Mutational analysis of a nanobody designed against BH3125

The target is the BH3125 protein from Bacillales.

Target sequence: MKVSSKGEYCLRALIILAKQPERRFTVHELSKHTLVPPPYLEKLLSQLRVLSYITSKRGKGGGYQLSRDARDISMGEVIRQLEGPLAPMSCVSVTSYQSCELEQGCLLKPLWGLVRDTVANVLDQTTLADLIENKLGQRKVK

Starting nanobody, numbered sequentially along its chain: EVQLVESGGGVVQPGGSLRLSCVASRITISNIRMAWYRQTPGNQRDWLATIQIYGNPLYADSVKGRFTVSRDNAKNTVYLQMNSLRPEDTALYYCRDGKYSYWGQGTLVTVSS

Folding the sequences together gives this model.
């Protein structure tokens, strides 16, 4: 699993929107907060809208707004929607499984499965609300 | 393929109660956050409740104190107990998993006299 610049910038936008969930932000306001140039940010916001994480409204008082409660948005869900499977190799992907020629008896598959499970466990237990409330700095891993 | 199937919807009078069920197939919900949403025509789906892996369930202000989410991991099922129902609770009710973002097809609840 690798988080691309697309994935990071989308998360920055979601965090800004989640901090003030009742407020609509223009693309220019979000650009200032995220440090993402407006033309690129518009493409990313369109993707987030298609995935139903945000809504948009035109006209006076318009802009972008979080459409789901941050307490019900897990980071694992978001990353899977934006980047695809969390697994480091396709042979251990739960959602996009592909076998390989060495799969039977493969000594590496148990390793990648453990890595996938560890990453998924952290991300699936972390919500957007956890991020904006800074709970990760207080959380002990175990 | 993963399926979430809601049931238990129906017609009930104001002040009445219903219990909704969401049975999951091909996904084990014991380590998954599960949620209930509802939708009225022309509107977005509204979050109602989330049952966490650990800790207390979370509720939207509009249903807190009236609705209770629970789960039975042995039956791979999530429940929504709805009490003191009001006409504004009339909607299509969905369950959703918080890991892969699968949605059920919904069960209709109608609250009318």
């Amino acid at each position: 699993m690798k988080v691309s610049s697309k994935g990071e910038y989308c998360l920055r936008a979601l965090i800004i929107l989640a901090k003030q969930p009742e407020r609509r932000f223009t693309v220019h306001e979000l650009s200032k907060h995220t440090l993402v140039p407006p033309p690129y940010l518009e493409k990313l916001l369109s993707q987030l809208r298609v995935l139903s994480y945000i809504t948009s409204k035109r006209g006076k008082g318009g802009g972008y707004q979080l459409s789901r409660d941050a307490r019900d948005i897990s980071m694992g869900e978001v990353i899977r929607q934006l980047e695809g499977p969390l697994a480091p190799m396709s042979c251990v992907s739960v959602t996009s499984y592909q076998s390989c020629e060495l799969e039977q008896g493969c000594l590496l598959k148990p390793l990648w499965g453990l890595v996938r499970d560890t990453v998924a466990n952290v991300l699936d237990q972390t919500t957007l609300a956890d991020l904006i409330e800074n709970k990760l700095g207080q959380r002990k891993v175990k | 393929e993963v399926q979430l199937v809601e049931s238990g919807g129906g017609v009930v009078q104001p002040g009445g109660s219903l219990r909704l069920s969401c049975v999951a197939s091909r996904i084990t919900i014991s380590n998954i956050r599960m949620a209930w949403y509802r939708q009225t025509p022309g509107n977005q789906r509204d979050w109602l409740a989330t049952i966490q892996i650990y800790g207390n369930p979370l509720y939207a202000d509009s249903v807190k104190g009236r609705f209770t989410v629970s789960r039975d991991n042995a039956k791979n099922t999530v429940y929504l107990q709805m009490n003191s129902l009001r006409p504004e609770d009339t909607a299509l009710y969905y369950c959703r998993d918080g890991k892969y973002s699968y949605w059920g097809q919904g069960t209709l609840v109608t609250v009318s006299s």

All structures and outcomes described here are predictions of a model, and none has been checked by experiment.

1. The first step combines R33F in CDR1 with Y100F in CDR3, and the model finds the nanobody far less likely to bind. In the starting design, R33 hydrogen-bonds to the backbone of target R71, while Y100 rests against target R80 and T95. Phenylalanine removes the hydrogen-bonding groups from both side chains, but the variant cannot be placed reliably and neither mutation can be singled out. The starting design remains the running best.

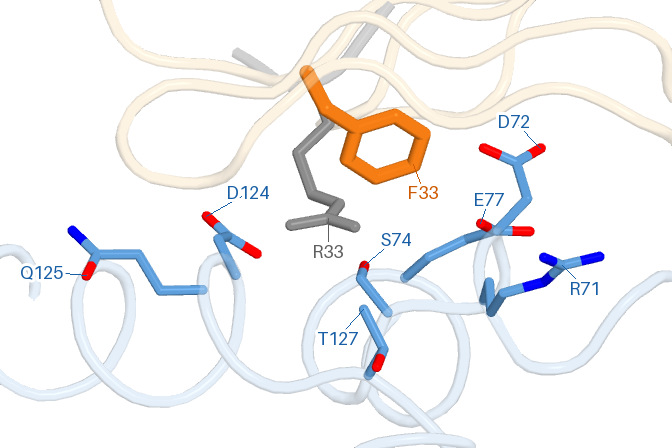
R33F overlaid on the earlier pose, with the old side chain in gray, the new one in orange and target residues, including R71, D72 and E77, in blue. In every panel, a dashed line is a polar contact in that particular model; some don't hold up in repeat predictions, and the text doesn't count them.

2. R96P, in CDR3, makes binding far less likely by the model and is discarded. R96 forms salt bridges with target D72 and E77 and hydrogen-bonds to the D72 backbone, despite the like charge of target R68 nearby. With proline, no dependable pose emerges. Proline cannot supply these interactions, and its rigid ring may also distort the base of the loop.

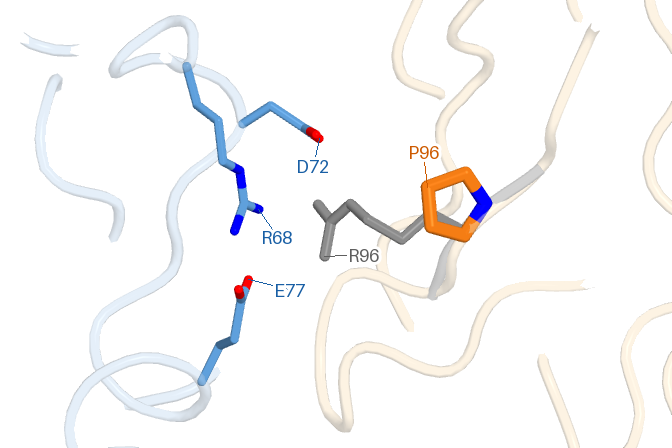
R96P superimposed on the earlier pose, beside target R68, D72 and E77.

3. With L58H in CDR2, the nanobody is predicted to be more likely to bind and becomes the running best. Leucine simply lies against target R71, whereas histidine touches both R71 and D72 and hydrogen-bonds to each. A compact polar ring plausibly suits this charged patch better. The pose also shifts: binder R33 trades its bond to target R71 for contact with D72, binder Y37 leaves target D72 for S52, and binder Q44 gains a hydrogen bond to the backbone of target R49.

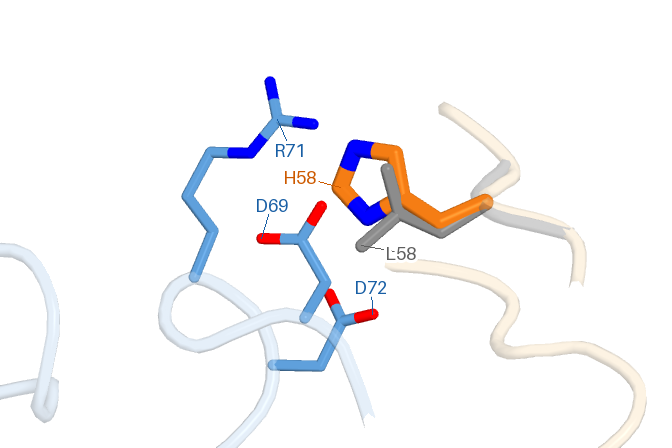
L58H near target D69, R71 and D72, with the old binder laid onto the new pose.

4. Two CDR3 mutations, G98D and S101E, together leave the design much less likely to bind in the model, and both are dropped. G98 only grazes target S74 and E77, while S101 hydrogen-bonds to E77 and touches target Q81. The variant has no reliable placement. Repulsion between the added carboxylates and target E77 is a reasonable explanation, as is the loss of a flexible glycine.

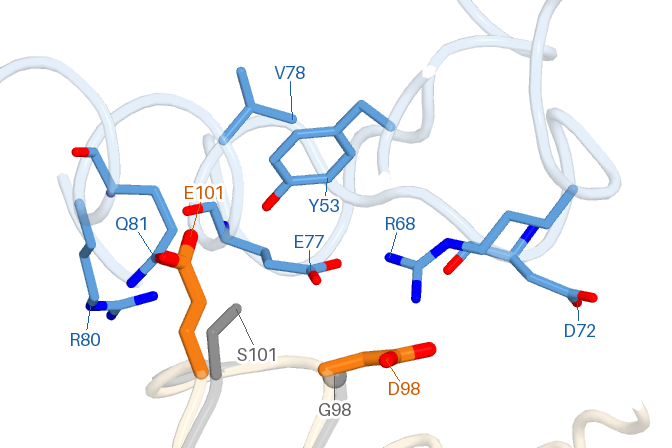
G98D and S101E overlaid on the earlier pose, among target residues including D72, E77 and Q81.

5. Pairing A35V in CDR1 with S101G in CDR3 gives a design that the model considers far more likely to bind, and both mutations enter the running best. Valine reaches target R68, where alanine has no steady contact. Glycine gives up the serine's hydrogen bond to target E77 and only brushes E77 and Q81. Elsewhere, binder R96 gains a hydrogen bond to target Q81, and binder Q44 loses its bond to target R49. Added packing and a freer loop may both help, but their contributions cannot be separated.

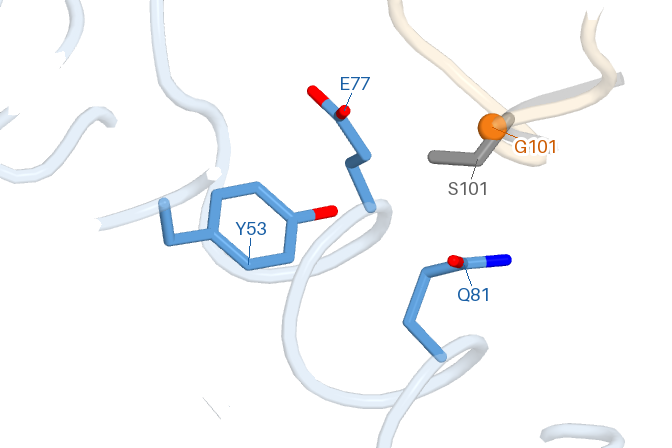
S101G beside target Y53, E77 and Q81.

6. G98L, alone in CDR3, sharply lowers the predicted likelihood of binding and is not kept. The glycine makes only glancing contact with target S74 and E77, yet the leucine variant cannot be positioned with confidence. This suggests that the site has little room for a side chain, or that the loop needs a backbone shape most accessible to glycine.

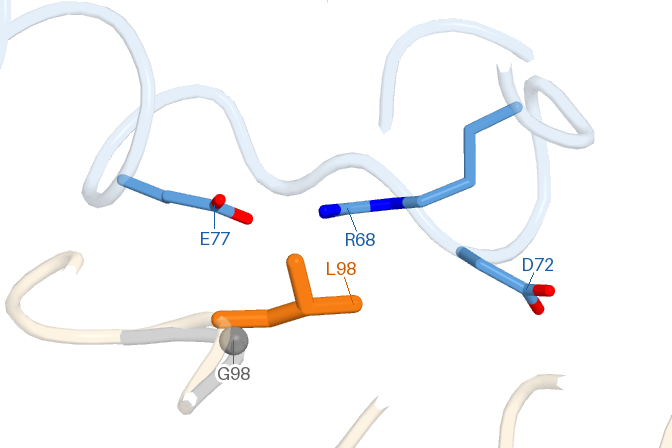
G98L laid onto the earlier pose, near target R68, D72 and E77.

7. At the neighboring CDR3 position, D97M is far less likely to bind by the model, so the aspartate stays. D97 scarcely meets target E77, and the methionine variant yields no trustworthy pose. The contacts do not explain so large a loss; the aspartate may instead support the conformation of the loop.

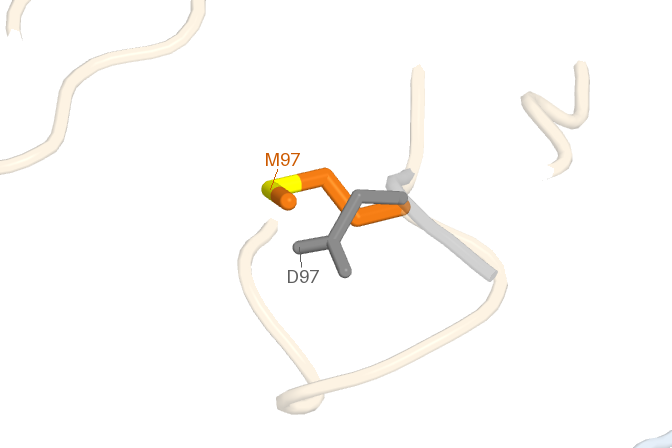
D97M overlaid on the earlier pose, with no target residue close enough to be drawn.

8. This step introduces H58F in CDR2 and Y100R in CDR3, and modelled binding becomes far less likely, leaving the running best unchanged. H58 sits against target R71 and D72 and hydrogen-bonds to D72, which a phenyl ring cannot do. Y100 leans on target R80 and bonds through its backbone to target Q81, so arginine would bring a like charge beside R80. Either change could account for the lack of a settled pose.

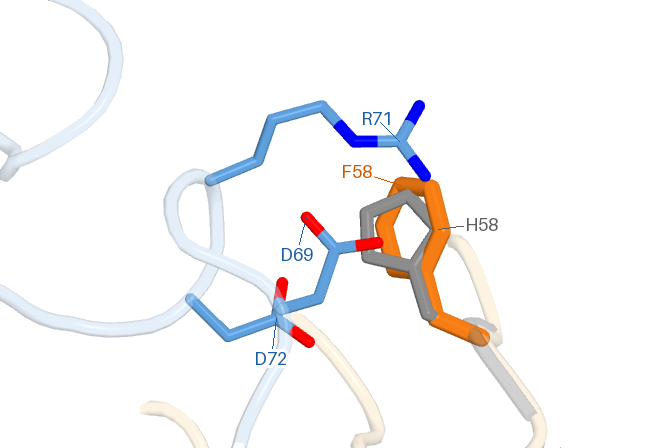
H58F superimposed on the earlier pose, beside target D69, R71 and D72.

9. The CDR3 mutation K99R is judged by the model to make binding much less likely, and it is set aside. K99 forms a salt bridge with target D124 and lies against both D124 and the like-charged target R80, to which its backbone also hydrogen-bonds. Arginine preserves the charge, but the placement of the nanobody becomes uncertain. Its broader guanidinium group may be harder to accommodate so close to R80.

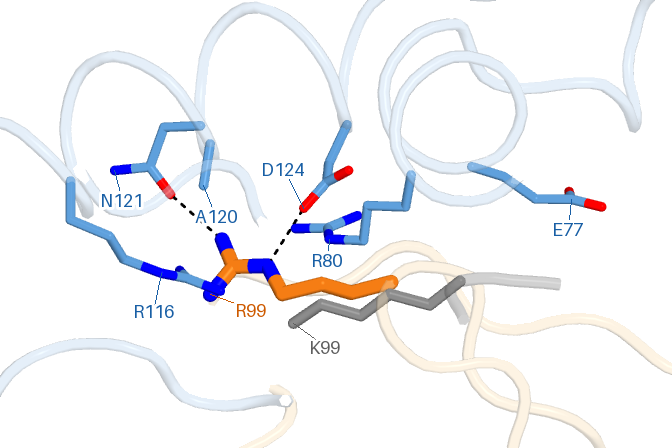
K99R among target residues including R80, R116 and D124.

10. When H58Y in CDR2 accompanies D97Y in CDR3, the design is far less likely to bind according to the model, and neither is retained. No reliable pose replaces the one in which H58 hydrogen-bonds to target D72 and D97 skims target E77. Tyrosine can donate a hydrogen bond, but may be too long to reproduce the histidine's geometry. Since D97M is harmful alone, losing the aspartate could also suffice.

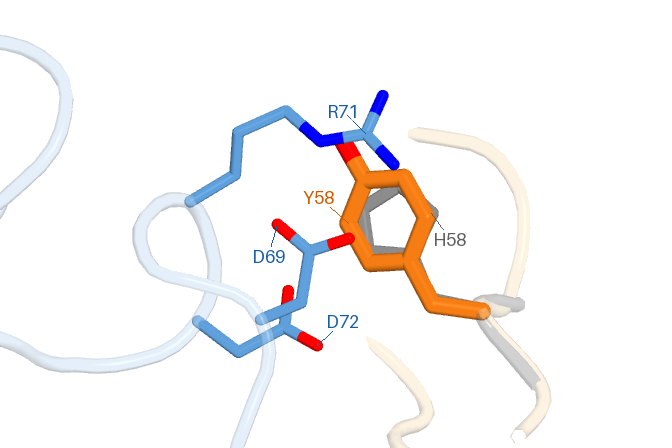
H58Y laid onto the earlier pose, near target D69, R71 and D72.

11. D97S and G98K, both in CDR3, greatly reduce the computed likelihood of binding and are discarded. Both original residues lightly touch target E77, and G98 also grazes target S74. Although lysine could in principle pair with E77, the model finds no convincing arrangement. Designs with acidic, hydrophobic and basic replacements for G98 all fare poorly, consistent with a need for glycine, although only G98L isolates that position.

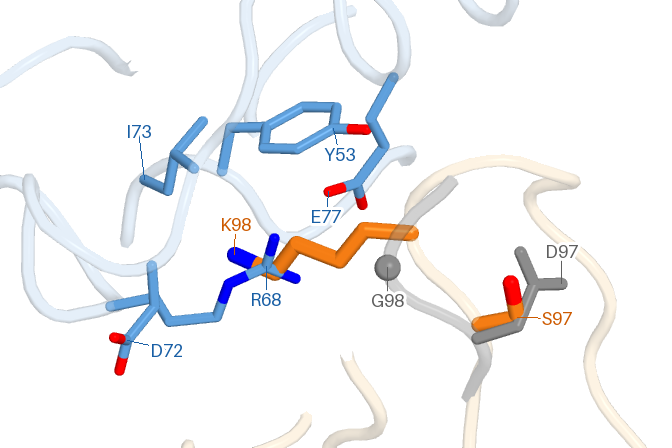
D97S and G98K overlaid on the earlier pose, among target residues including R68, D72 and E77.

12. For Y100D in CDR3, the prediction is a nanobody far less likely to bind, and the running best stands. The tyrosine lies against target R80 while its backbone hydrogen-bonds to target Q81. Aspartate offers a charge complementary to R80, yet the variant has no dependable pose. Broad contact between an aromatic ring and the arginine probably matters more here than charge pairing.

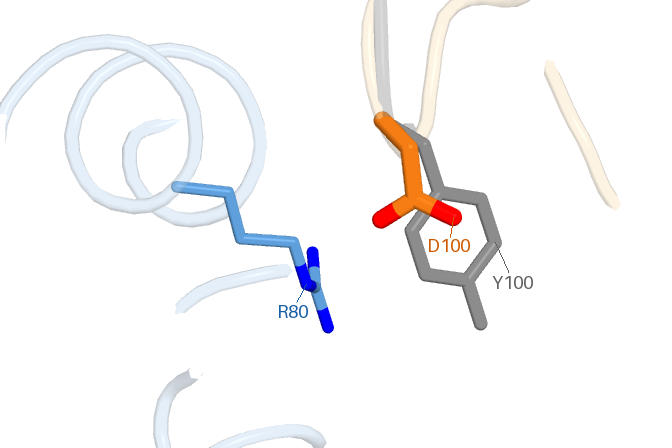
Y100D superimposed on the earlier pose, beside target R80.

13. Y54D, in CDR2, makes the design more likely to bind by the model and is carried into the running best. Neither tyrosine nor aspartate has a steady contact with the target, so local contacts do not explain the gain. The added interaction is elsewhere, with binder Y100 now touching target T95. An indirect effect on loop shape or overall charge is possible.

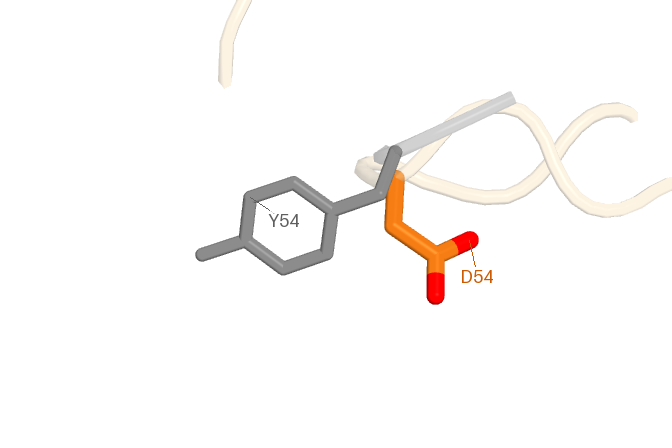
Y54D, with no target residue close enough to be drawn.

14. With R96Q in CDR3, the model finds binding about as likely as before, and the running best keeps its arginine. By this stage R96 hydrogen-bonds to target Q81 and the backbone of target L51, close to the positive target R68. Glutamine only brushes target R68, E77 and Q81. Binder K99 also loses its packing against target D124, and binder Y100 its backbone bond to Q81. Relief of charge repulsion may offset these losses. The contrast with R96P points to proline's backbone constraint, although that mutation is made in an earlier design with different contacts.

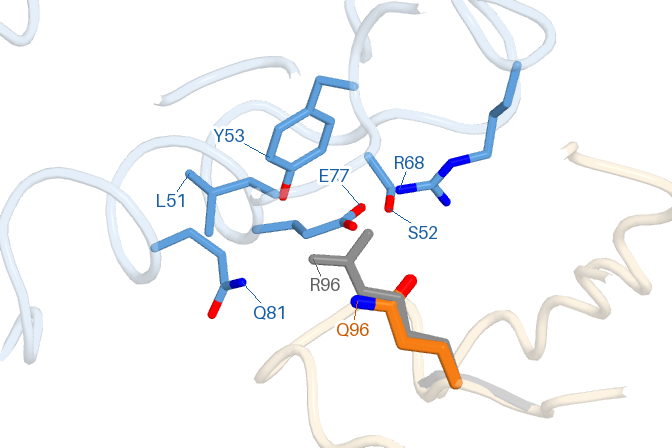
R96Q among target residues including L51, R68, E77 and Q81.

15. The CDR1 mutation R33Y leaves the nanobody much less likely to bind in the prediction and is dropped. R33 rests against target D72, whereas the tyrosine variant cannot be placed with any certainty. A flexible, positive side chain may suit this acidic residue better than a rigid ring. That reading also fits R33F, although it comes paired with Y100F.

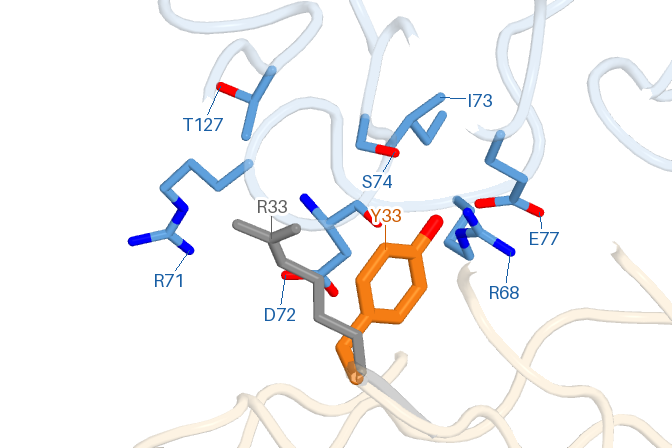
R33Y overlaid on the earlier pose, near target residues including R71, D72 and E77.

16. H58M in CDR2 brings a large fall in the modelled likelihood of binding, so histidine is retained. Methionine still touches target D72 and also reaches target D69, but it lacks the histidine's hydrogen bond to D72 and its contact with target R71. Binder W47 also loses contact with D69. Together with the original leucine, this suggests that nonpolar contact is a poor substitute for a well-placed polar ring.

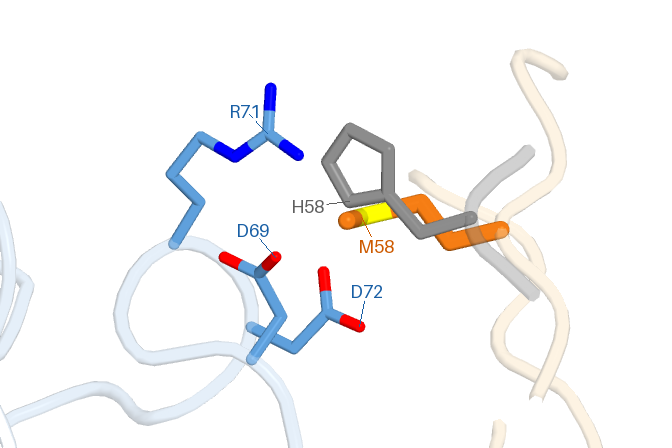
H58M beside target D69, R71 and D72.

17. After T50L in CDR2, the design is far less likely to bind by the model, and the running best is unchanged. Threonine both touches target D72 and hydrogen-bonds to it, while leucine keeps only the touch. Binder W47 also parts from target D69, and binder H58 from target R71. The larger, nonpolar side chain probably deprives the carboxylate of a partner and unsettles its neighbors.

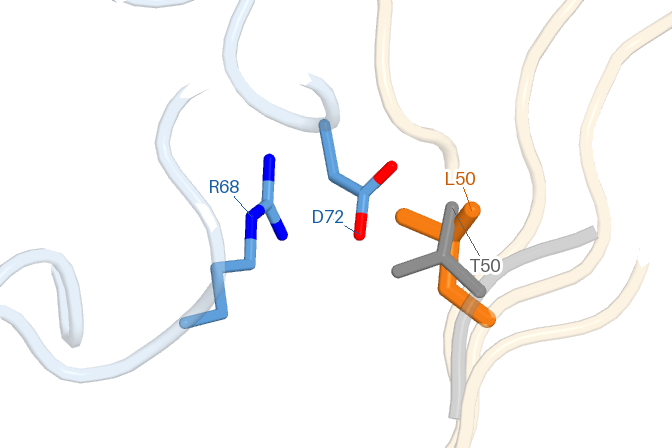
T50L beside target R68 and D72.

The best design overall is that of step 13, which carries A35V, Y54D, L58H and S101G and is predicted to be far more likely to bind than the starting nanobody.

Final sequence: EVQLVESGGGVVQPGGSLRLSCVASRITISNIRMVWYRQTPGNQRDWLATIQIDGNPHYADSVKGRFTVSRDNAKNTVYLQMNSLRPEDTALYYCRDGKYGYWGQGTLVTVSS

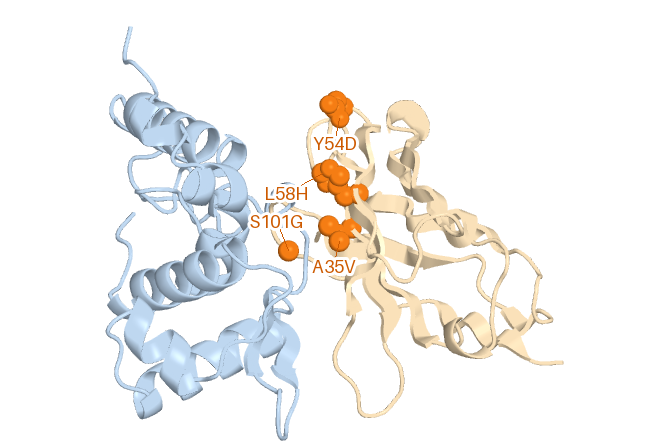
The whole final complex, with the target in pale blue, the binder in pale orange and the side chains that differ from the start as orange spheres.

The predictions favor a binder that surrounds target D72 with hydrogen-bond donors of suitable size. Binder T50, Q52 and H58 supply these bonds, with R33 alongside, and Q52 and H58 also engage target R71. Nearby, binder V35, Y37 and W47 meet target R68, while framework residues Y37, Q44 and W103 extend the interface over target R49, S52, T55 and S56. Q52 and these framework residues are never varied, so their importance is inferred from contacts alone.

In CDR3, the model favors lysine at 99 for the salt bridge to target D124, and tyrosine at 100 to lie against target R80 and T95. It also prefers D97 and G98 despite their slight contacts, whereas position 96 accepts either arginine or glutamine. Binder V35 and G101 are supported as a pair, and D54 helps without steadily touching the target. The changes to avoid, by these predictions, are nonpolar side chains at binder positions 50 and 58, aromatic rings at 33, proline at 96, replacement of D97 or G98, a charge at 100, and even the conservative exchange of K99 for arginine.